Designing a nanobody against an archaeal dinitrogenase iron-molybdenum cofactor biosynthesis domain-containing protein

Target sequence: MKICVTAEEPQLSSLIAEEFGHAPYFIIYDSFTQKWDAVPNDAGPSTEGAGMVAAEQIARLEADVVLTGFIGPHGVKKLRSRNIKIIQDEEGTVEAAIKKYIKKHGNECVPAKTSTRTDFPE

Starting nanobody, numbered sequentially along its chain: QLQLVESGGGLVQAGGSLRLSCTASGSTINMGWFRQGPGKEREFVAVIFEILDVTYYVDSVKGRFTISRDNAKNTLYLQMNSLKSEDTAVYYCAANSARDPETLYWGKGTRVTVSS

Backbone model:
Amino acid sequence: MKICVTAEEPQLSSLIAEEFGHAPYFIIYDSFTQKWDAVPNDAGPSTEGAGMVAAEQIARLEADVVLTGFIGPHGVKKLRSRNIKIIQDEEGTVEAAIKKYIKKHGNECVPAKTSTRTDFPE
Amino acid sequence: QLQLVESGGGLVQAGGSLRLSCTASGSTINMGWFRQGPGKEREFVAVIFEILDVTYYVDSVKGRFTISRDNAKNTLYLQMNSLKSEDTAVYYCAANSARDPETLYWGKGTRVTVSS
């Protein structure tokens, strides 16, 4: 699954951004490959509807869940319309939030049965 | 190509213990255990997420099973305690290769039979 976290800086050691729409970065972490990337938020500091712009960008990143600080109702509505789970009011580092999520929801973070690969050894 | 070799399966009485091992032929990212009981689909048991060093267990084995890894030996372990008849299954090691992280590789499995 892909976990998106709002971040103040582009590293896993970064603090989670306190506000969703104006977060400087989004960190996208793939729990299967353990690859991650940081992307700058397309919404600038003066962008009206920053929560909507941020939510649309995160949907294009194919996130399954967003971990963030505060998120306004328009961002919530947009993410939910795309079936993106929201964990709000997160604090601390990006890494700590991802670990906490996996410890609680790890059944969602492991590969399901892969139909394009062998289900059994040959 | 990553190769995984499981060992440590066998016949054990209910309440007993077994320790499974899985040795990988190369560098891995995630390593975990799955199992397939008679007439059932393969199910997740336990995993280690290497980069975050976090473990996760299916609810039915929490407190009884312990997953661990020896990185120097490229070996994954599953300590199974307080075994129950419903733990009877073929246990499979699974891992992602560091060179091909999009692919999940499987071992041939090791059979565990828990008798009452």
């Amino acid at each position: 699954m892909k976990i998106c976290v709002t971040a103040e800086e582009p590293q896993l050691s970064s603090l989670i951004a306190e506000e969703f729409g104006h977060a400087p970065y989004f960190i996208i972490y793939d729990s299967f490959t353990q690859k991650w990337d940081a992307v700058p938020n397309d919404a600038g500091p003066s962008t009206e509807g920053a929560g909507m712009v941020a939510a649309e960008q995160i949907a294009r990143l194919e996130a399954d869940v967003v971990l963030t600080g505060f998120i306004g109702p328009h961002g919530v509505k947009k993410l939910r319309s795309r079936n993106i789970k929201i964990i709000q009011d997160e604090e601390g580092t990006v890494e700590a939030a991802i670990k906490k999520y996996i410890k609680k929801h790890g059944n969602e973070c492991v590969p399901a049965k892969t139909s394009t690969r062998t289900d059994f050894p040959e | 190509q990553l190769q995984l070799v499981e060992s440590g399966g066998g016949l054990v009485q209910a309440g007993g213990s077994l320790r499974l091992s899985c040795t990988a032929s190369g560098s891995t990212i995630n390593m975990g255990w799955f199992r397939q009981g008679p007439g059932k689909e393969r199910e997740f048991v336990a995993v280690i997420f290497e980069i975050l060093d976090v473990t996760y267990y299916v609810d039915s084995v929490k407190g009884r099973f312990t997953i661990s890894r020896d990185n120097a030996k490229n070996t994954l372990y599953l300590q199974m305690n307080s075994l129950k008849s419903e733990d009877t299954a073929v246990y499979y090691c699974a891992a992602n290769s560091a060179r091909d992280p999009e692919t999940l590789y499987w071992g041939k499995g090791t059979r565990v039979t828990v008798s009452s």

All structures and binding outcomes here come from computation, and none has been measured.

1. Q: In the starting nanobody, our current lead, N96 rests against target F32 and hydrogen bonds to its backbone, while binder T103 hydrogen bonds to target R117. What do the replacements N96D and T103K do together? A: Predicted binding is weaker, and the lead stays. The design cannot be placed reliably on the target. Aspartate lacks asparagine's hydrogen bond donor, and lysine brings positive charge toward an arginine, so either could be responsible.

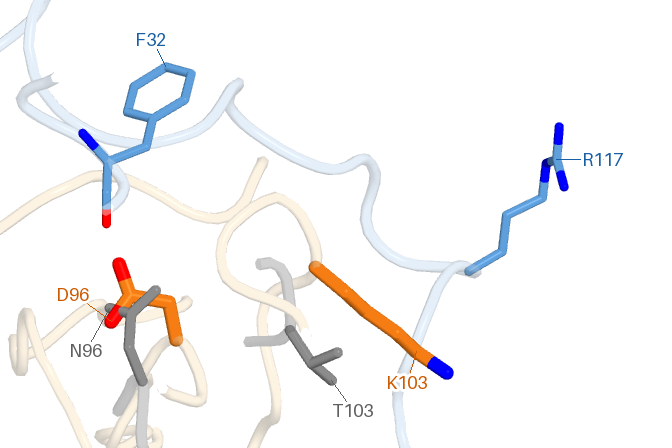
N96D and T103K are shown with target F32 and R117, with old side chains gray, new ones orange and target residues blue. Each close-up shows one of several predicted models, with close polar atoms joined by dashes; the discussion ignores those that don't recur across predictions.

2. Q: Binder F49 sits against target I102 and C109, and binder L104 against target F32 and P111. What follows from F49V with L104M? A: The design underperforms in silico and is dropped. No dependable binding arrangement emerges. Valine may be too small to cover the nonpolar surface under the ring, though its effect cannot be separated from the methionine's.

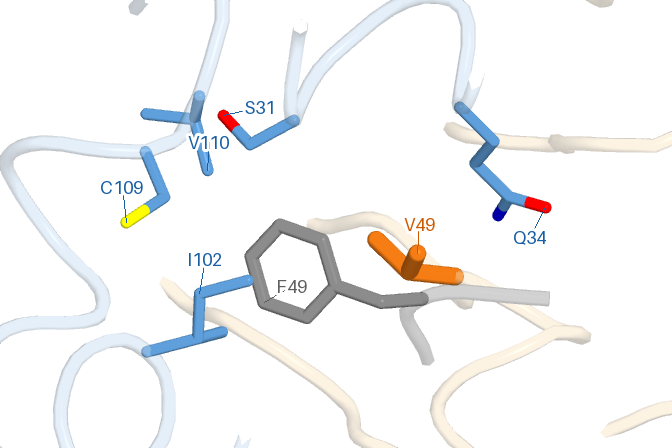
F49V is shown with target S31, Q34, I102, C109 and V110.

3. Q: Binder Y56 lies along target K103, G106 and N107, and binder N96 bonds to the backbone of target F32. How does Y56K with N96I fare? A: Predicted binding is reduced, so neither is kept. The modelled complex is too uncertain to read contacts from. Losing the aromatic ring, losing the amide's hydrogen bond, or both could account for the result.

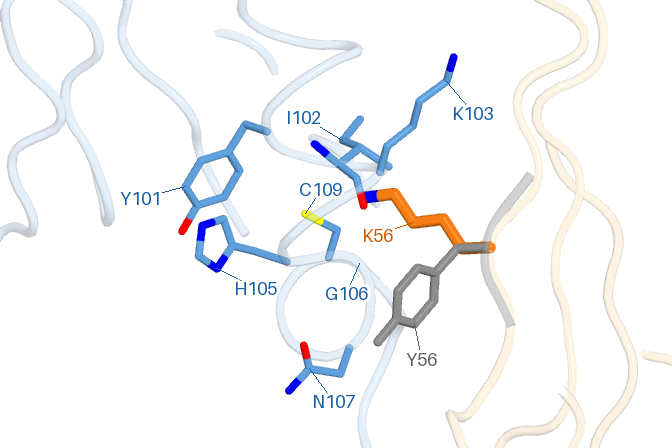
Y56K is laid onto the earlier design's pose, near target K103, G106 and N107.

4. Q: Binder I29 touches target T33 and Q34. What happens when I29L moves the branch in its side chain? A: Predicted binding is essentially unchanged, and the starting design remains the lead. L29 still touches target T33 and exchanges packing against Q34 for a backbone hydrogen bond to it, apparently an even trade.

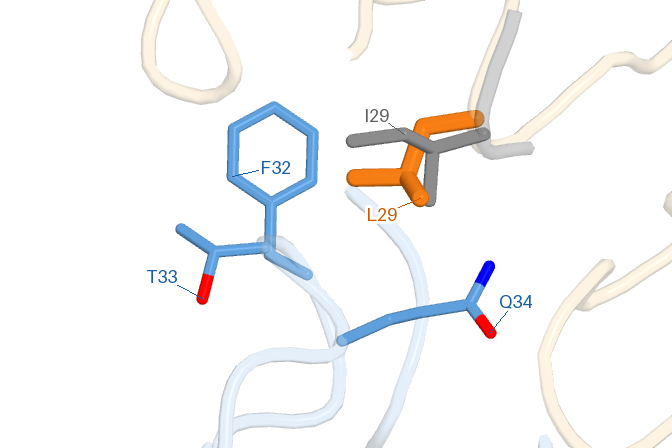
I29L is shown with target F32, T33 and Q34.

5. Q: Binder E102 only grazes target F32 and T33. What is the effect of E102D? A: The predicted effect is about neutral, and E102 stays. D102 just brushes target T33. Elsewhere, binder I48 and F49 gain contacts with target Q34, while binder I29, L52 and N96 lose some packing. Shortening a peripheral side chain while keeping its charge seems to matter little.

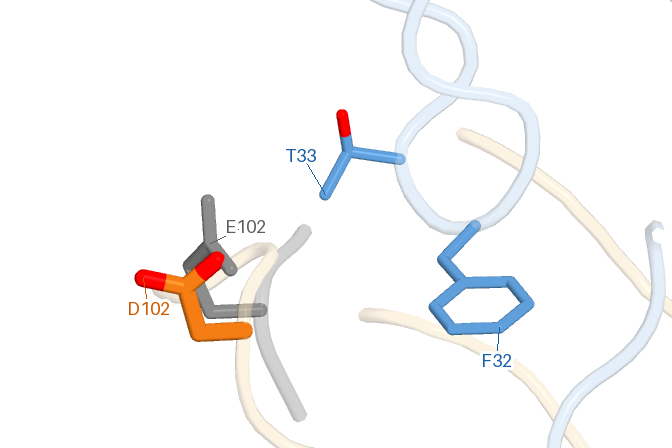
E102D is shown beside target F32 and T33.

6. Q: What if Y56R alone replaces the binder tyrosine that lies against target K103, G106 and N107? A: This design is expected to be a weaker binder, and Y56 stays. Its position on the target is unresolved. Arginine may be unwelcome near the positive charges of target K103 and K104, and it may cover this surface less well than a ring.

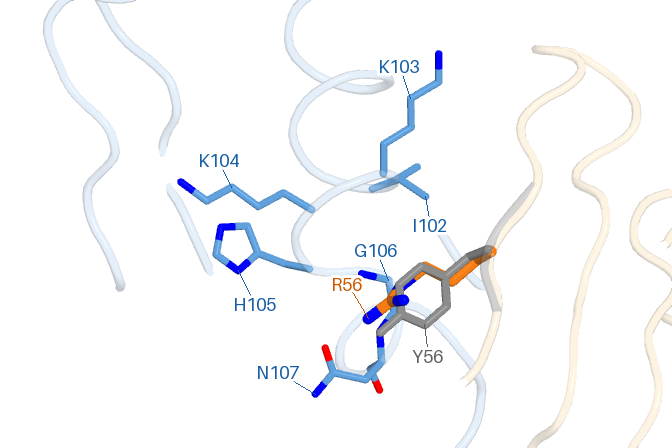
Y56R is laid onto the earlier design's pose, beside target I102 through N107.

7. Q: Binder N30 hydrogen bonds to the backbone of target F32, and both bonds to and rests on target Q34. What does lengthening it with N30Q do? A: Predicted binding is much stronger, and this becomes the current lead. The nanobody shifts, and Q30 hydrogen bonds to the backbones of target S31 and C109 while touching V110. Binder F44 picks up target N107, binder E102 settles against target F32, and binder N96 moves its packing from target F32 to P111. The extra methylene probably lets the amide bridge two target loops far apart in sequence.

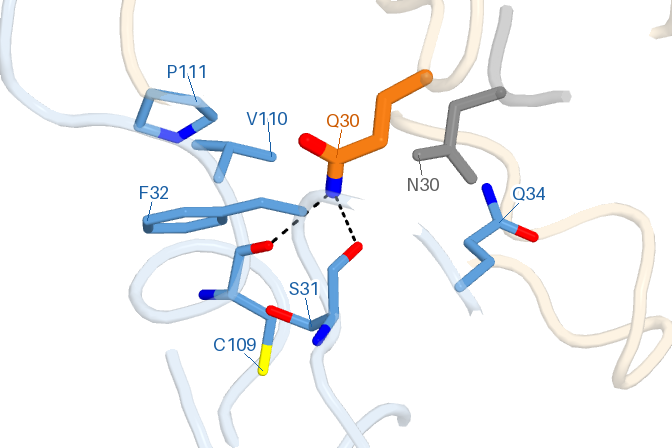
N30Q is shown with target S31, F32, Q34, C109 and V110.

8. Q: Binder P101 rests on target T33. How does P101W compare with the current lead? A: It underperforms by a wide margin in silico and is discarded. W101 touches target F32 as well as T33, but binder Q30 loses its bonds to target S31 and C109. The bulky ring may gain local contact at the expense of that bridge.

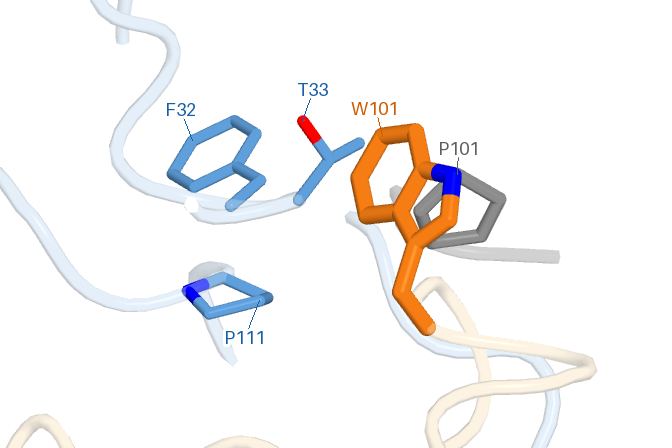
P101W is shown with target F32, T33 and P111.

9. Q: Binder I51 leans on target Q34 and makes a backbone hydrogen bond to it. What comes of trimming it with I51V? A: Predicted binding is improved, and V51 joins Q30 in the current lead. Valine keeps the same interactions with target Q34, while binder T103 now touches target K113 instead of S115. These contacts do not clearly explain the gain.

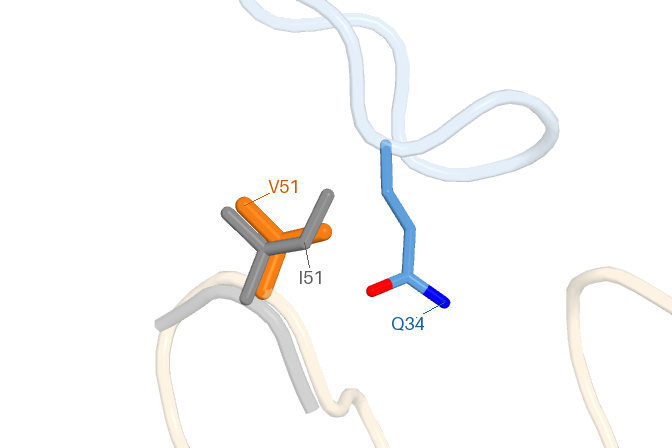
I51V is shown beside target Q34.

10. Q: Binder Y56 now lies against target K104, G106 and N107. What does the replacement Y56L bring? A: The predicted effect is strongly negative, so the lead stands. L56 reaches only target G106, the nanobody moves, and binder Q30 loses its hold on target S31, C109 and V110. New contacts from binder F49 and P101 do not compensate. Since uncharged leucine and charged arginine both fall short, the tyrosine itself probably matters, perhaps by steadying the binder's orientation.

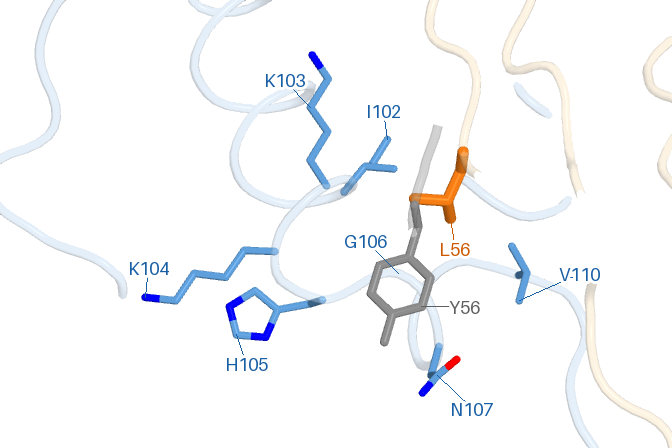
Y56L is shown with target I102 through N107 and V110.

11. Q: Binder Q30 links the backbones of target S31 and C109 and touches V110. What happens with Q30D? A: Predicted binding is far weaker, and Q30 is retained. No trustworthy complex is obtained. Aspartate is shorter, negatively charged and unable to donate a side-chain hydrogen bond, so it probably cannot make the same link.

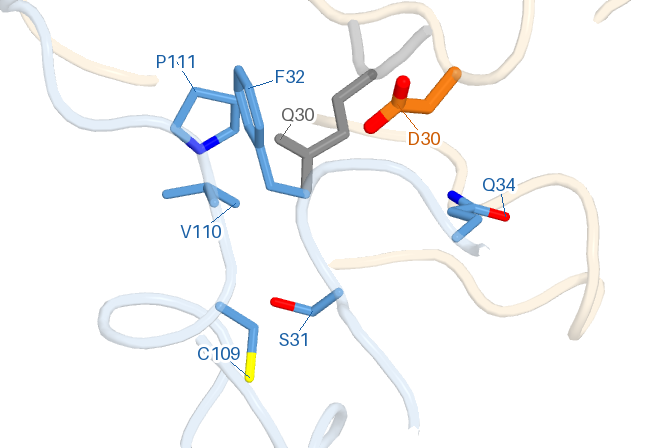
Q30D is shown with target S31, C109, V110 and their neighbors.

12. Q: Binder I29 touches target T33 and Q34, and binder E50 makes a backbone hydrogen bond to that same Q34. What about I29L together with E50L? A: The pair outperforms the current lead in silico, and both are carried forward. L29 keeps target T33 and makes a backbone hydrogen bond to Q34, which binder L50 only skims. Binder L52 gains a backbone bond to target Q34, giving up its backbone bond to K99 and its packing on E95 and I98. Binder Y56 gains a hydrogen bond to target N107. I29L was neutral earlier, but in a different background, so the gain cannot be assigned to either replacement alone.

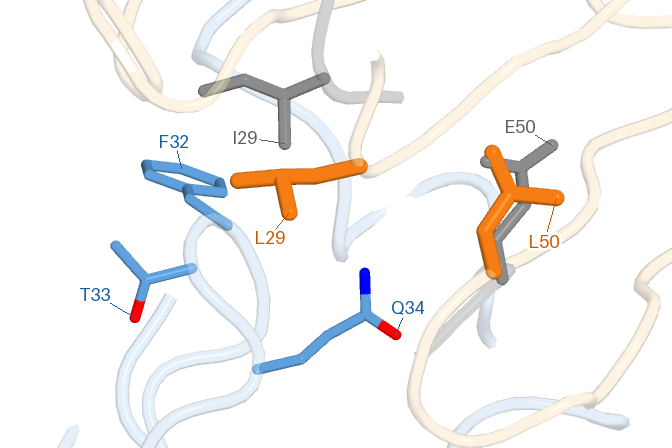
I29L and E50L are shown with target F32, T33 and Q34.

13. Q: Binder P101 now touches both target F32 and T33. What does P101W do in this background? A: Predicted binding is sharply reduced, and proline stays. Tryptophan touches the same residues and no other contacts change, so the contacts do not explain the loss. Disruption of binder Q30, seen in design 8, is therefore unlikely to be the whole story. In both designs, the binder loop may depend on proline's rigidity or compactness.

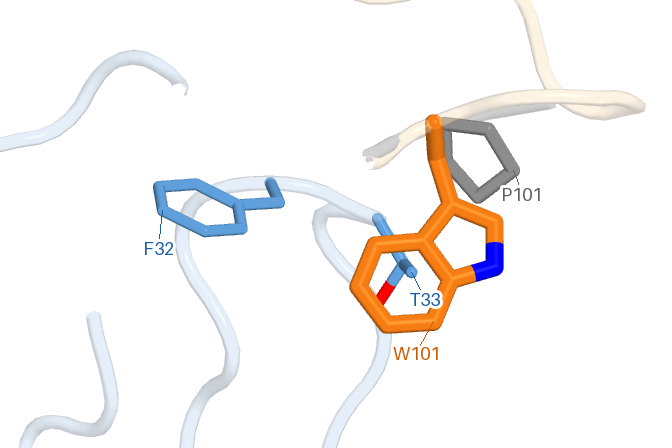
P101W is shown beside target F32 and T33.

14. Q: Binder Q30 still bonds to target S31 and C109 and rests on V110. How does Q30W fare? A: The design is expected to be a much weaker binder and is set aside. W30 bonds to the backbone of target F32 and lies against F32, Q34 and P111. The nanobody is repositioned, and binder L29 loses target T33 and its backbone bond to Q34. The large ring finds contacts of its own, but they apparently cannot substitute for the bridge between loops.

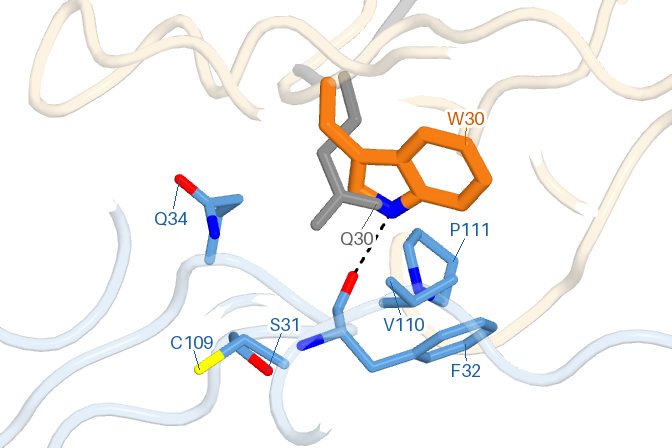
Q30W is shown with target S31, F32, Q34, C109 and P111.

15. Q: Methionine is about as long as glutamine. What does Q30M do at the binder position that joins target S31 and C109? A: The predicted effect is large and negative, leaving the lead as it is. M30 touches only target F32, and binder L52 loses its backbone bond to target Q34 while regaining E95. Length alone seems insufficient: this position appears to need both glutamine's reach and its amide.

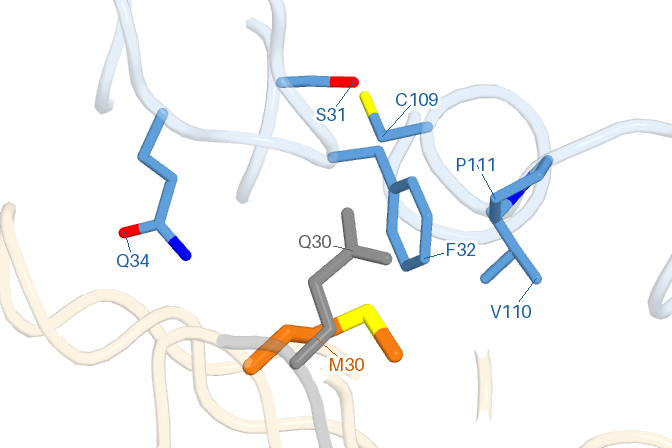
Q30M is shown with target S31, F32, C109 and V110.

16. Q: Binder L52 sits against target Y29 and K99 and makes a backbone bond to Q34, while binder P101 touches target F32 and T33. What results from L52K with P101M? A: Predicted binding is much weaker, and neither is adopted. The binding geometry is uncertain. Lysine may be repelled by target K99, and losing proline may loosen the binder loop, but this design does not separate the two.

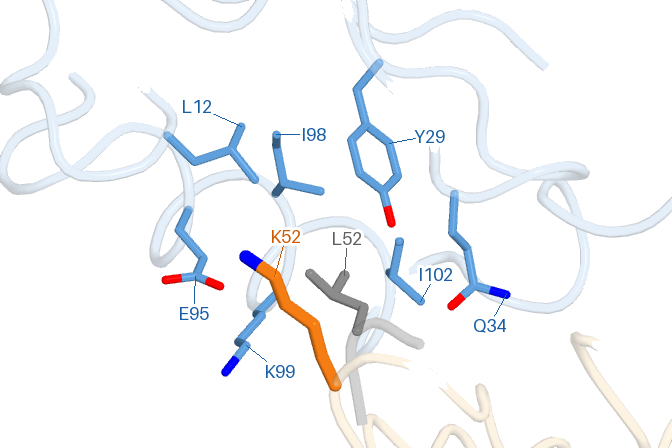
L52K is laid onto the earlier design's pose, near target Y29, Q34, E95, I98 and K99.

The best design overall is design 12, which carries I29L, N30Q, E50L and I51V. Its interface is modelled with confidence, and its predicted binding is far stronger than that of the starting nanobody.

Final sequence: QLQLVESGGGLVQAGGSLRLSCTASGSTLQMGWFRQGPGKEREFVAVIFLVLDVTYYVDSVKGRFTISRDNAKNTLYLQMNSLKSEDTAVYYCAANSARDPETLYWGKGTRVTVSS

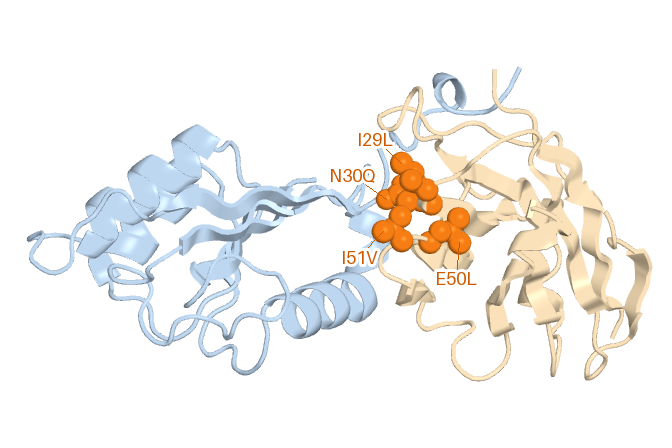
The final complex is shown with the target pale blue, the binder pale orange and the side chains that differ from the start as orange spheres.

What, then, does this target want from a binder? The predictions most clearly favor glutamine at binder position 30, where its amide reaches the backbones of target S31 and C109. Asparagine, aspartate, methionine and tryptophan all do far worse in silico. They also favor tyrosine at binder position 56, lying along target K104 to N107, and a compact proline at binder position 101, against target F32 and T33.

Around target Q34, the predictions favor aliphatic binder residues, with L29, V51 and L52 making backbone hydrogen bonds to it and L50 at the edge. Of these, only valine at 51 shows a predicted benefit in isolation. Binder F44, V47 and F49 cover the nonpolar patch formed by target I102, C109 and V110, although none is tested alone.

The predictions argue against arginine or leucine at binder position 56 and against tryptophan at 101. They also suggest caution in replacing binder F49, L52, N96, T103 or L104, where the evidence comes only from paired replacements. Overall, they favor side chains with the right reach and hydrogen bonding groups over added bulk.